Designing a minibinder against a DUF1820 family protein

Our target is a DUF1820 family protein from Gammaproteobacteria: MVKQKIYKIKFFQVGEVYEIYAKNIYQSDFYAFLEIDGYIFDTKNNLVVDTSEEKLKAEFLNVQKTLLPINSIVRIDVVNEIGKSKISKADSKNLAQFPINIVPDKTK

We start from this minibinder: SEERELKAALVRDMFANFFSQGKILYEAANKENGPLSDRQKRQFMRAFRRRLRITQRQARRLMAQQ

Predicted structure:
Amino acid sequence: MVKQKIYKIKFFQVGEVYEIYAKNIYQSDFYAFLEIDGYIFDTKNNLVVDTSEEKLKAEFLNVQKTLLPINSIVRIDVVNEIGKSKISKADSKNLAQFPINIVPDKTK
Amino acid sequence: SEERELKAALVRDMFANFFSQGKILYEAANKENGPLSDRQKRQFMRAFRRRLRITQRQARRLMAQQ
């Protein structure tokens, strides 16, 4: 039988970086956009409540699909199993798609 | 038209994403290196403009799409 692919999508959205898992990703009919649907959340909860994943579950509860501009994508991985979805505050460490190299000016 | 309005909204989202990322990176550079020198600001602005041109091309192509 055909095994369902699982995608881990890491993307930037208004000051935050999202990491979500989904069954489907495809190129949109709108140029420079991707479409994502079939969101998957890990139901094997640990003993510690993960407020990040619960927030994401609530955010995507009624979302049929999401259109993301390609410039928001940090990376996409095809994975063997789902992990925990999360939201992180965006900073220079997790924004790799906008590379800006500042050369130090100082002698020391 | 509805499609033209949707495309305009998508273009706004595309640019909002671009400028938001640029702002975060600029602020981080100032925090990490102290106030940027004039040379460092020029380095940042060159990279920023290069990325802006890419985004502008994408927006033009999206709006021209049939």

Every statement about binding here comes from a prediction, and the structures too are computed rather than measured.

We begin with D13A and R61D, and the binder's predicted hold on the target loosens. The binder's Asp13 rests against target Pro69, where alanine makes no lasting contact. At position 61, aspartate still touches target Tyr31 but lacks arginine's hydrogen bond to it. Either shortened side chain could be responsible, and the starting design remains the current lead.

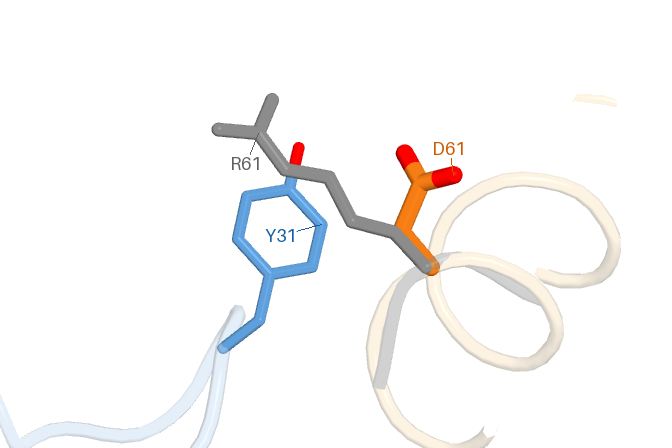
R61D beside target Tyr31, with the old side chain gray, the new one orange and the target blue. Throughout, dashed lines are the polar contacts of just the one model drawn; the discussion ignores those that don't recur across predictions.

L6S with L10Q yields a binder expected to grip far less firmly than the current lead. Both leucines lie against target Phe30, and the binder's Leu10 also reaches target Phe33 and Leu67. The variant cannot be placed reliably on the target, plausibly because polar side chains suit this oily patch poorly.

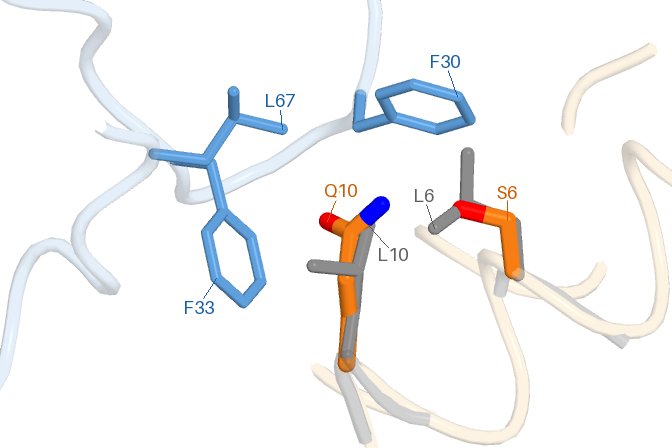
L10Q and L6S, overlaid on the earlier pose, with target Phe30, Phe33 and Leu67.

For E3D with L10V, the binding prediction is a large loss. The binder's Glu3 only grazes target Phe30, so suspicion falls on position 10, where valine is hydrophobic but shorter than leucine and less comfortable in a helix. Without a trustworthy model of the complex, that remains an inference.

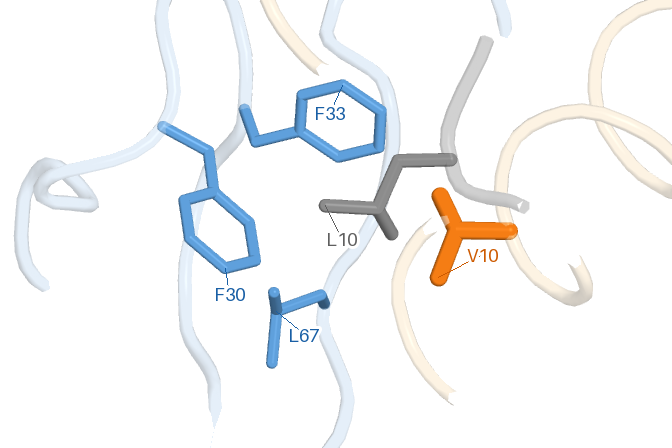
L10V with target Phe30, Phe33 and Leu67.

With L10V and N17M, the modelled hold loosens sharply. The binder's Asn17 touches target Phe12 and Ser72 and hydrogen-bonds to the former's backbone, while the variant's contacts are uncertain. Every replacement of the binder's Leu10 has now fared badly, though always alongside another substitution.

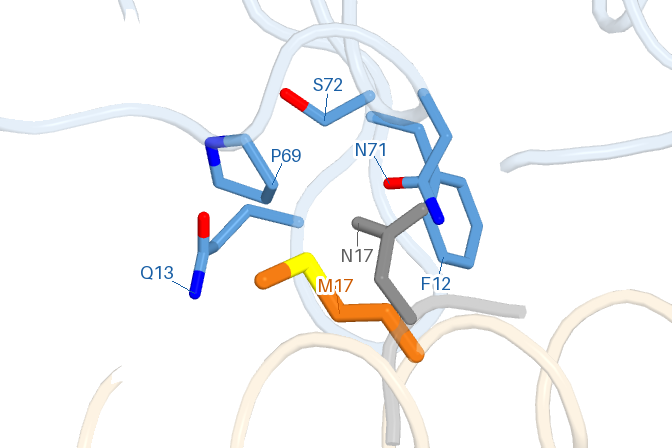
N17M, overlaid on the earlier pose, near target Phe12, Asn71 and Ser72.

D13T with R51Q gives a binder predicted to grip about as firmly as the current lead, which stays in place. Threonine keeps the contact with target Pro69, and glutamine keeps the one with target Phe98. Neither original charge seems essential as long as the packing survives.

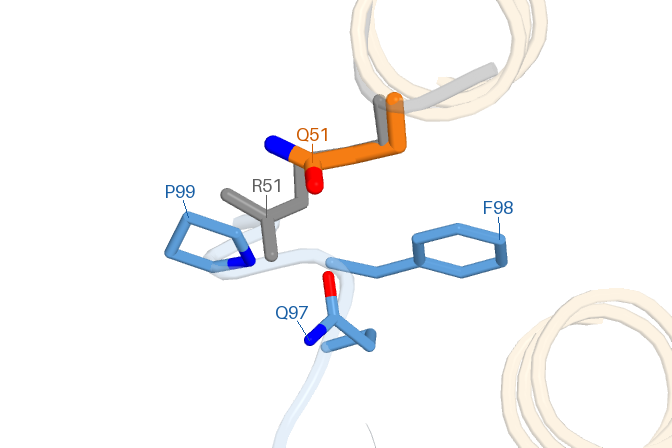
R51Q with target Gln97, Phe98 and Pro99.

For L25Y with R51E, the computed result is a gain in binding. In the binder's first helix, Leu25 touches target Ser92, Leu95 and Phe98. Tyrosine keeps the last of these and reaches along the target's loop to Ile100 and Ile102, hydrogen-bonding to the Ile100 backbone. In the binder's second helix, Glu51 stays against target Phe98 and adds a hydrogen bond to target Gln97.

The binder's Gln21 also gains a bond to the backbone of target Ala96. Loops often leave backbone groups available for pairing, and the new bonds may outweigh some packing lost at binder positions 43 and 44. We carry both substitutions forward.

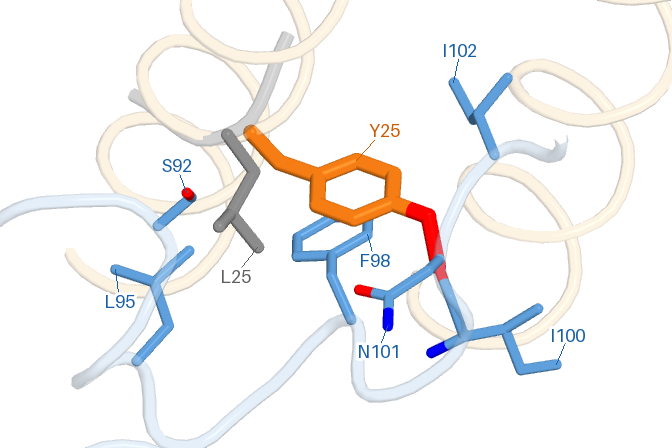
L25Y with target Ser92, Leu95, Phe98, Ile100 and Ile102.

With Q40N and L62T, the predicted hold slackens. The binder's Gln40 lies against target Ile102 and Asp105 and bonds to the backbone of target Val103. Asparagine, one carbon shorter, hardly reaches that stretch, and the salt bridge from binder Arg39 to target Asp105 disappears. Meanwhile, position 62 trades packing against target Phe30 and Phe33 for a bond to the backbone of target Tyr31.

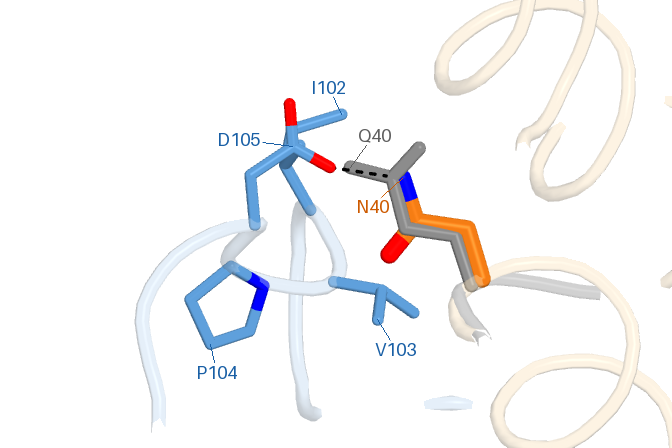
Q40N with target Ile102, Val103, Pro104 and Asp105.

Y25Q with Q40R produces a binder expected to grip less firmly than the current lead. Glutamine at 25 bonds to the backbone of target Phe98 but lets go of target Ile100 and Ile102. Arginine at 40 forms a salt bridge with target Asp105 while losing the bond to target Val103. The new polar contacts apparently do not repay what is lost.

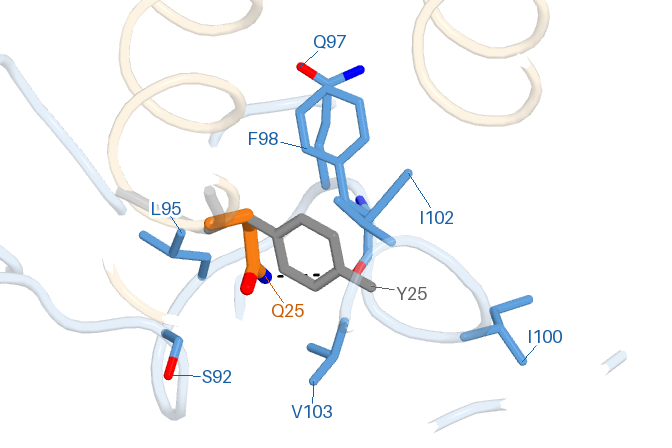
Y25Q with target Ser92, Leu95, Phe98, Ile100 and Ile102.

The prediction for Y25Q with Q40Y is a large loss of binding. This time glutamine merely brushes target Ser92 and Leu95. Tyrosine at 40 lies along target Ile102, Val103 and Pro104, but binder positions 40 and 43 both lose their bonds to the Val103 backbone. Extra packing seems a poor exchange for these anchors.

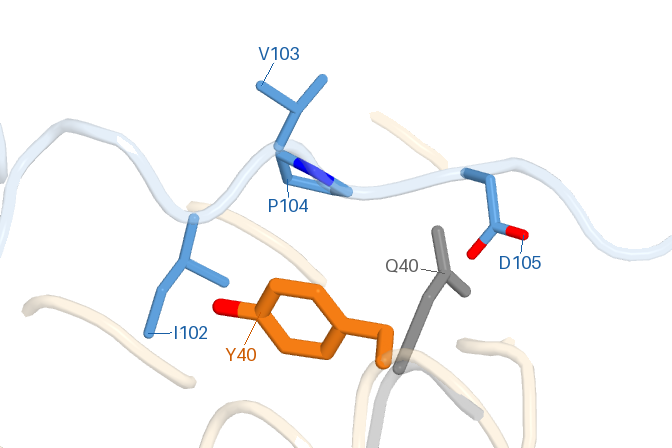
Q40Y with target Ile102, Val103, Pro104 and Asp105.

With F44W and Q65R, the computed hold weakens. The binder's Phe44 only skims target Ile102, whereas tryptophan settles against both it and target Ile100. But arginine at 65 gives up glutamine's bonds to the backbone of target Asp29 and Tyr31, and the binder's Gln21 loses its bond to target Ala96. We cannot say which substitution costs more.

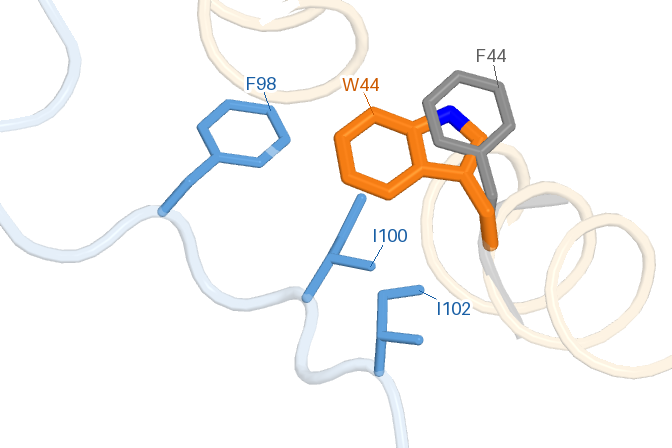
F44W with target Phe98, Ile100 and Ile102.

L6M with D13I yields a binder predicted to grip more firmly than the current lead. Methionine rests on target Phe30, as leucine does. The binder's Asp13, by now only grazing target Phe33 and Pro69, becomes an isoleucine that sits against the proline. A nonpolar side chain is a natural partner for that ring, although either substitution could supply the gain. Both join the current lead.

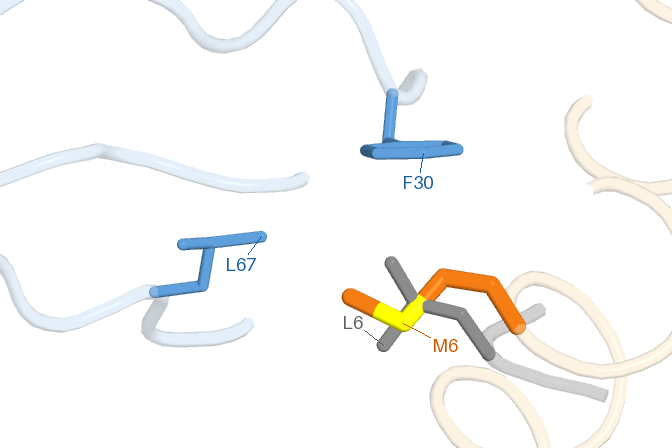
L6M with target Phe30 and Leu67.

For E3R with Q21K, the modelled outcome is a loss of binding. Arginine adds a contact with target Phe30. However, the binder's Gln21 bonds to the backbone of target Asn71, Ala96 and Gln97, and lysine keeps only the bond to Asn71. An amide can both donate and accept hydrogen bonds, while lysine's amine only donates, which may explain the difference.

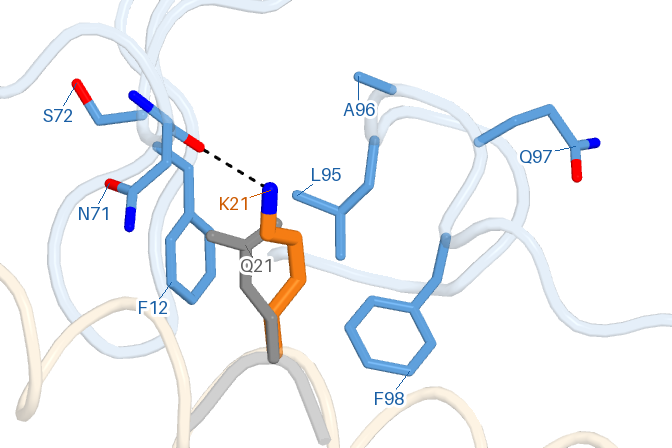
Q21K with target Phe12, Asn71, Leu95, Ala96 and Gln97.

With Y25R and F44L, the expected hold loosens greatly, and no dependable arrangement of the complex emerges. The binder's Phe44 has little contact to lose, so the likelier cause is removing the tyrosine ring from target Phe98, Ile100 and Ile102. An effect on the binder's own fold is also possible.

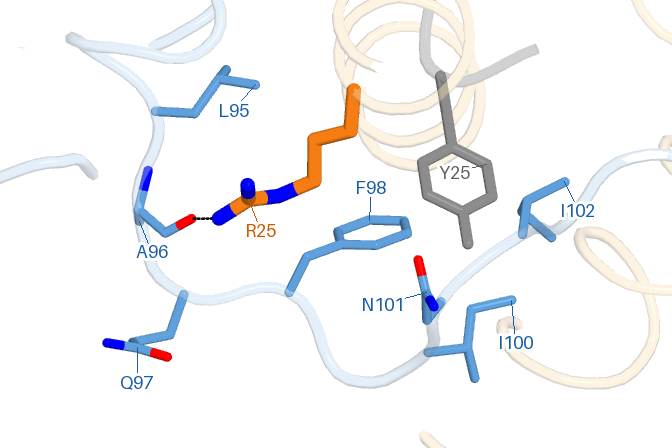
Y25R with target Phe98, Ile100 and Ile102.

I24L with L62Y makes a binder predicted to grip far less firmly. In the current lead, Ile24 fits against target Phe12, Asp91 and Leu95, and the binder's Leu62 against target Phe30 and Tyr31. Altered branching or added bulk might spoil the fit, but the variant's placement is too uncertain for contacts to explain the result.

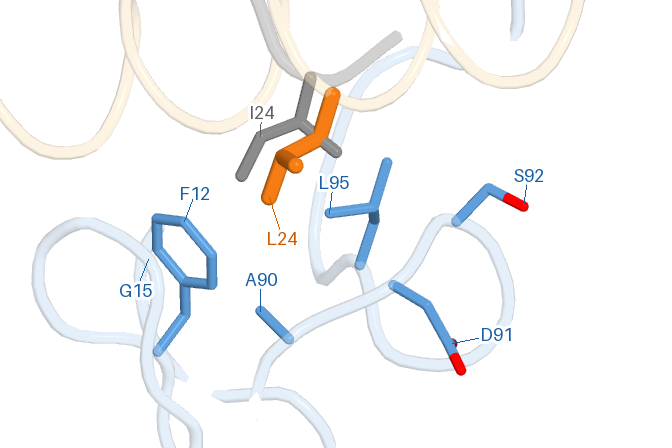
I24L with target Phe12, Asp91 and Leu95.

The binding forecast for S20W with E51M is a large loss. Tryptophan keeps serine's contact with target Phe12 and adds target Val14. Methionine still touches target Phe98 but loses glutamate's hydrogen bonds to that residue's backbone and to target Gln97. The binder's Gln21 also loses its bonds to target Ala96 and Gln97, suggesting that these polar contacts support one another.

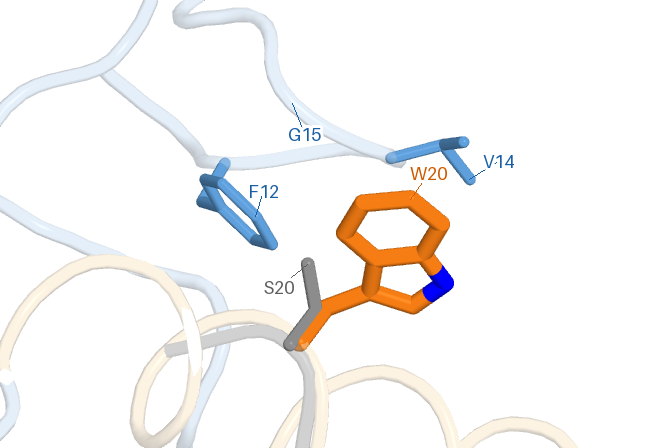
S20W with target Phe12, Val14 and Gly15.

With G22R and E51H, the modelled hold becomes much looser. Arginine leans on target Phe98, which glycine scarcely meets. Histidine touches the same ring but makes none of glutamate's hydrogen bonds to the target. Again, packing alone appears insufficient to secure this loop.

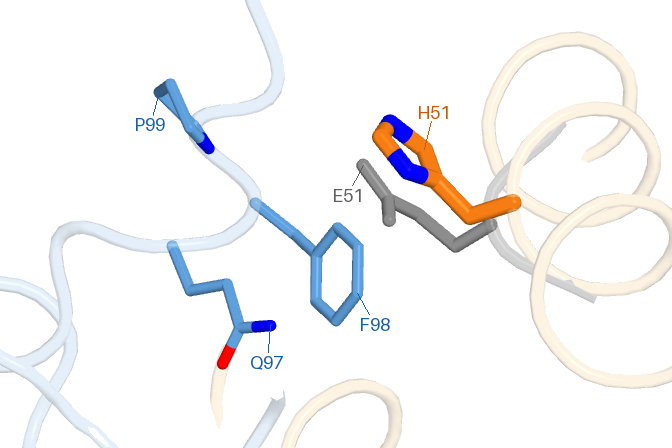
E51H with target Gln97, Phe98 and Pro99.

Q21M with E51Q gives a binder computed to grip less firmly than the current lead. Methionine touches target Phe12, Asn71 and Leu95 without making glutamine's backbone bonds. Glutamine at 51, though close to glutamate in shape, rests on target Phe98 and Pro99 with no hydrogen bond. Both positions thus stay in contact while losing their polar links.

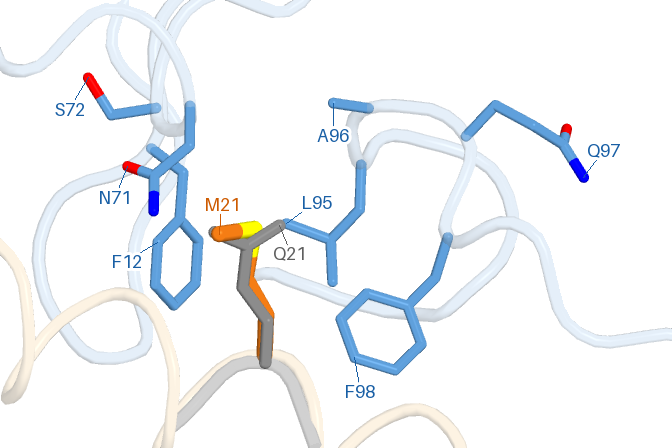
Q21M with target Phe12, Asn71, Leu95, Ala96 and Gln97.

For N17G with Y25Q, the prediction is a loss of binding. The binder's Asn17 makes only glancing contacts in the current lead, though glycine may destabilize its helix. Glutamine at 25 bonds to the backbone of target Ser92 and Gln97, yet once more leaves target Ile100 and Ile102, which tyrosine reaches.

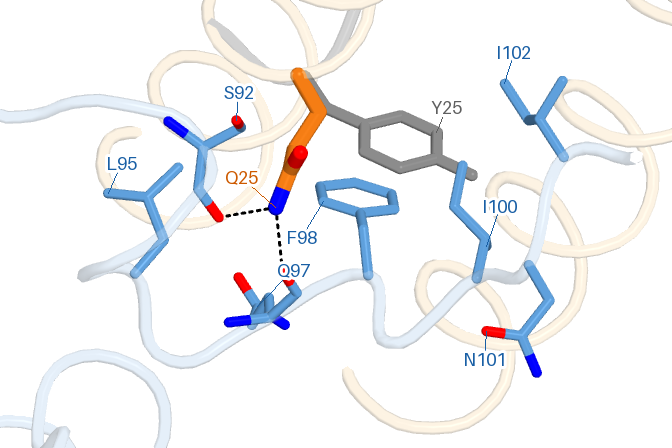
Y25Q with target Ser92, Gln97, Phe98, Ile100 and Ile102.

With A28Y and Q65M, the predicted hold weakens sharply. Tyrosine lies against target Asp91 and Ser92, where alanine hardly reaches. Methionine touches target Tyr31 but loses glutamine's bonds to the backbone of target Asp29 and Tyr31, and the binder's Glu51 loses its bond to target Phe98. Those losses probably contribute, though they may not explain so large a drop.

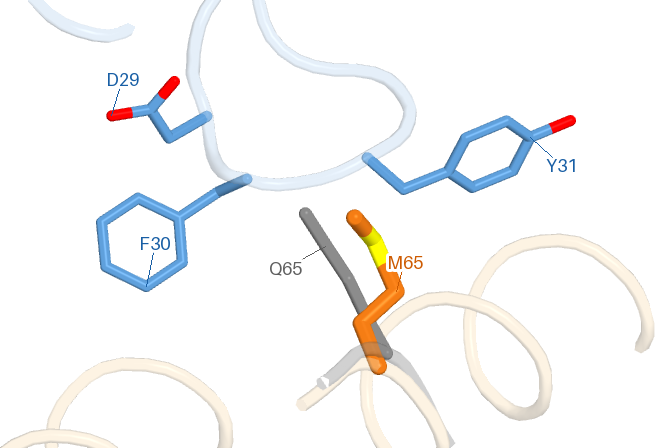
Q65M with target Asp29, Phe30 and Tyr31.

The best design overall carries L6M, D13I, L25Y and R51E. Its interface is modelled with confidence, and it is predicted to bind far better than the starting design.

Here is its sequence: SEEREMKAALVRIMFANFFSQGKIYYEAANKENGPLSDRQKRQFMRAFRRELRITQRQARRLMAQQ

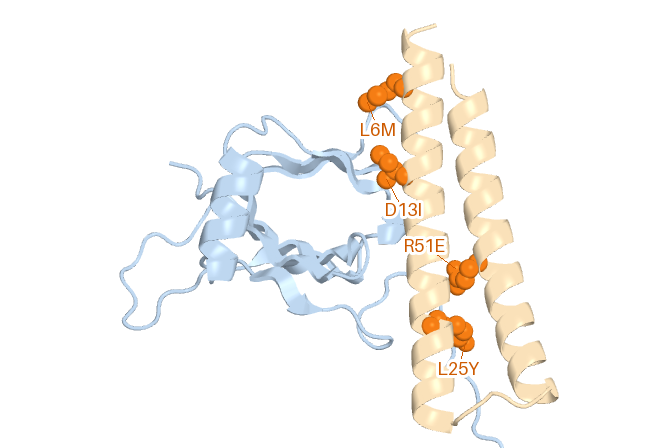
The final complex, with the target pale blue, the binder pale orange and the side chains that differ from the start as orange spheres.

So what does this target want from a binder? Against the target's Phe30, Phe33, Leu67 and Pro69, the predictions favor nonpolar side chains: leucine at binder position 10, with methionine at 6 and isoleucine at 13. Along the target's loop from Leu95 to Asp105, they favor side chains that both pack and hydrogen-bond, namely the binder's Gln21, Tyr25, Gln40 and Glu51. They also favor keeping the binder's Ile24 beside target Phe12, and its Leu62 and Gln65 around target Tyr31.

Because the substitutions come in pairs, these preferences for single positions are inferences. With that caution, the predictions argue against making position 10 smaller or polar, removing the ring at 25, or giving up the hydrogen bonds at 21, 40, 51 and 65 in exchange for bulk, a new charge or more packing.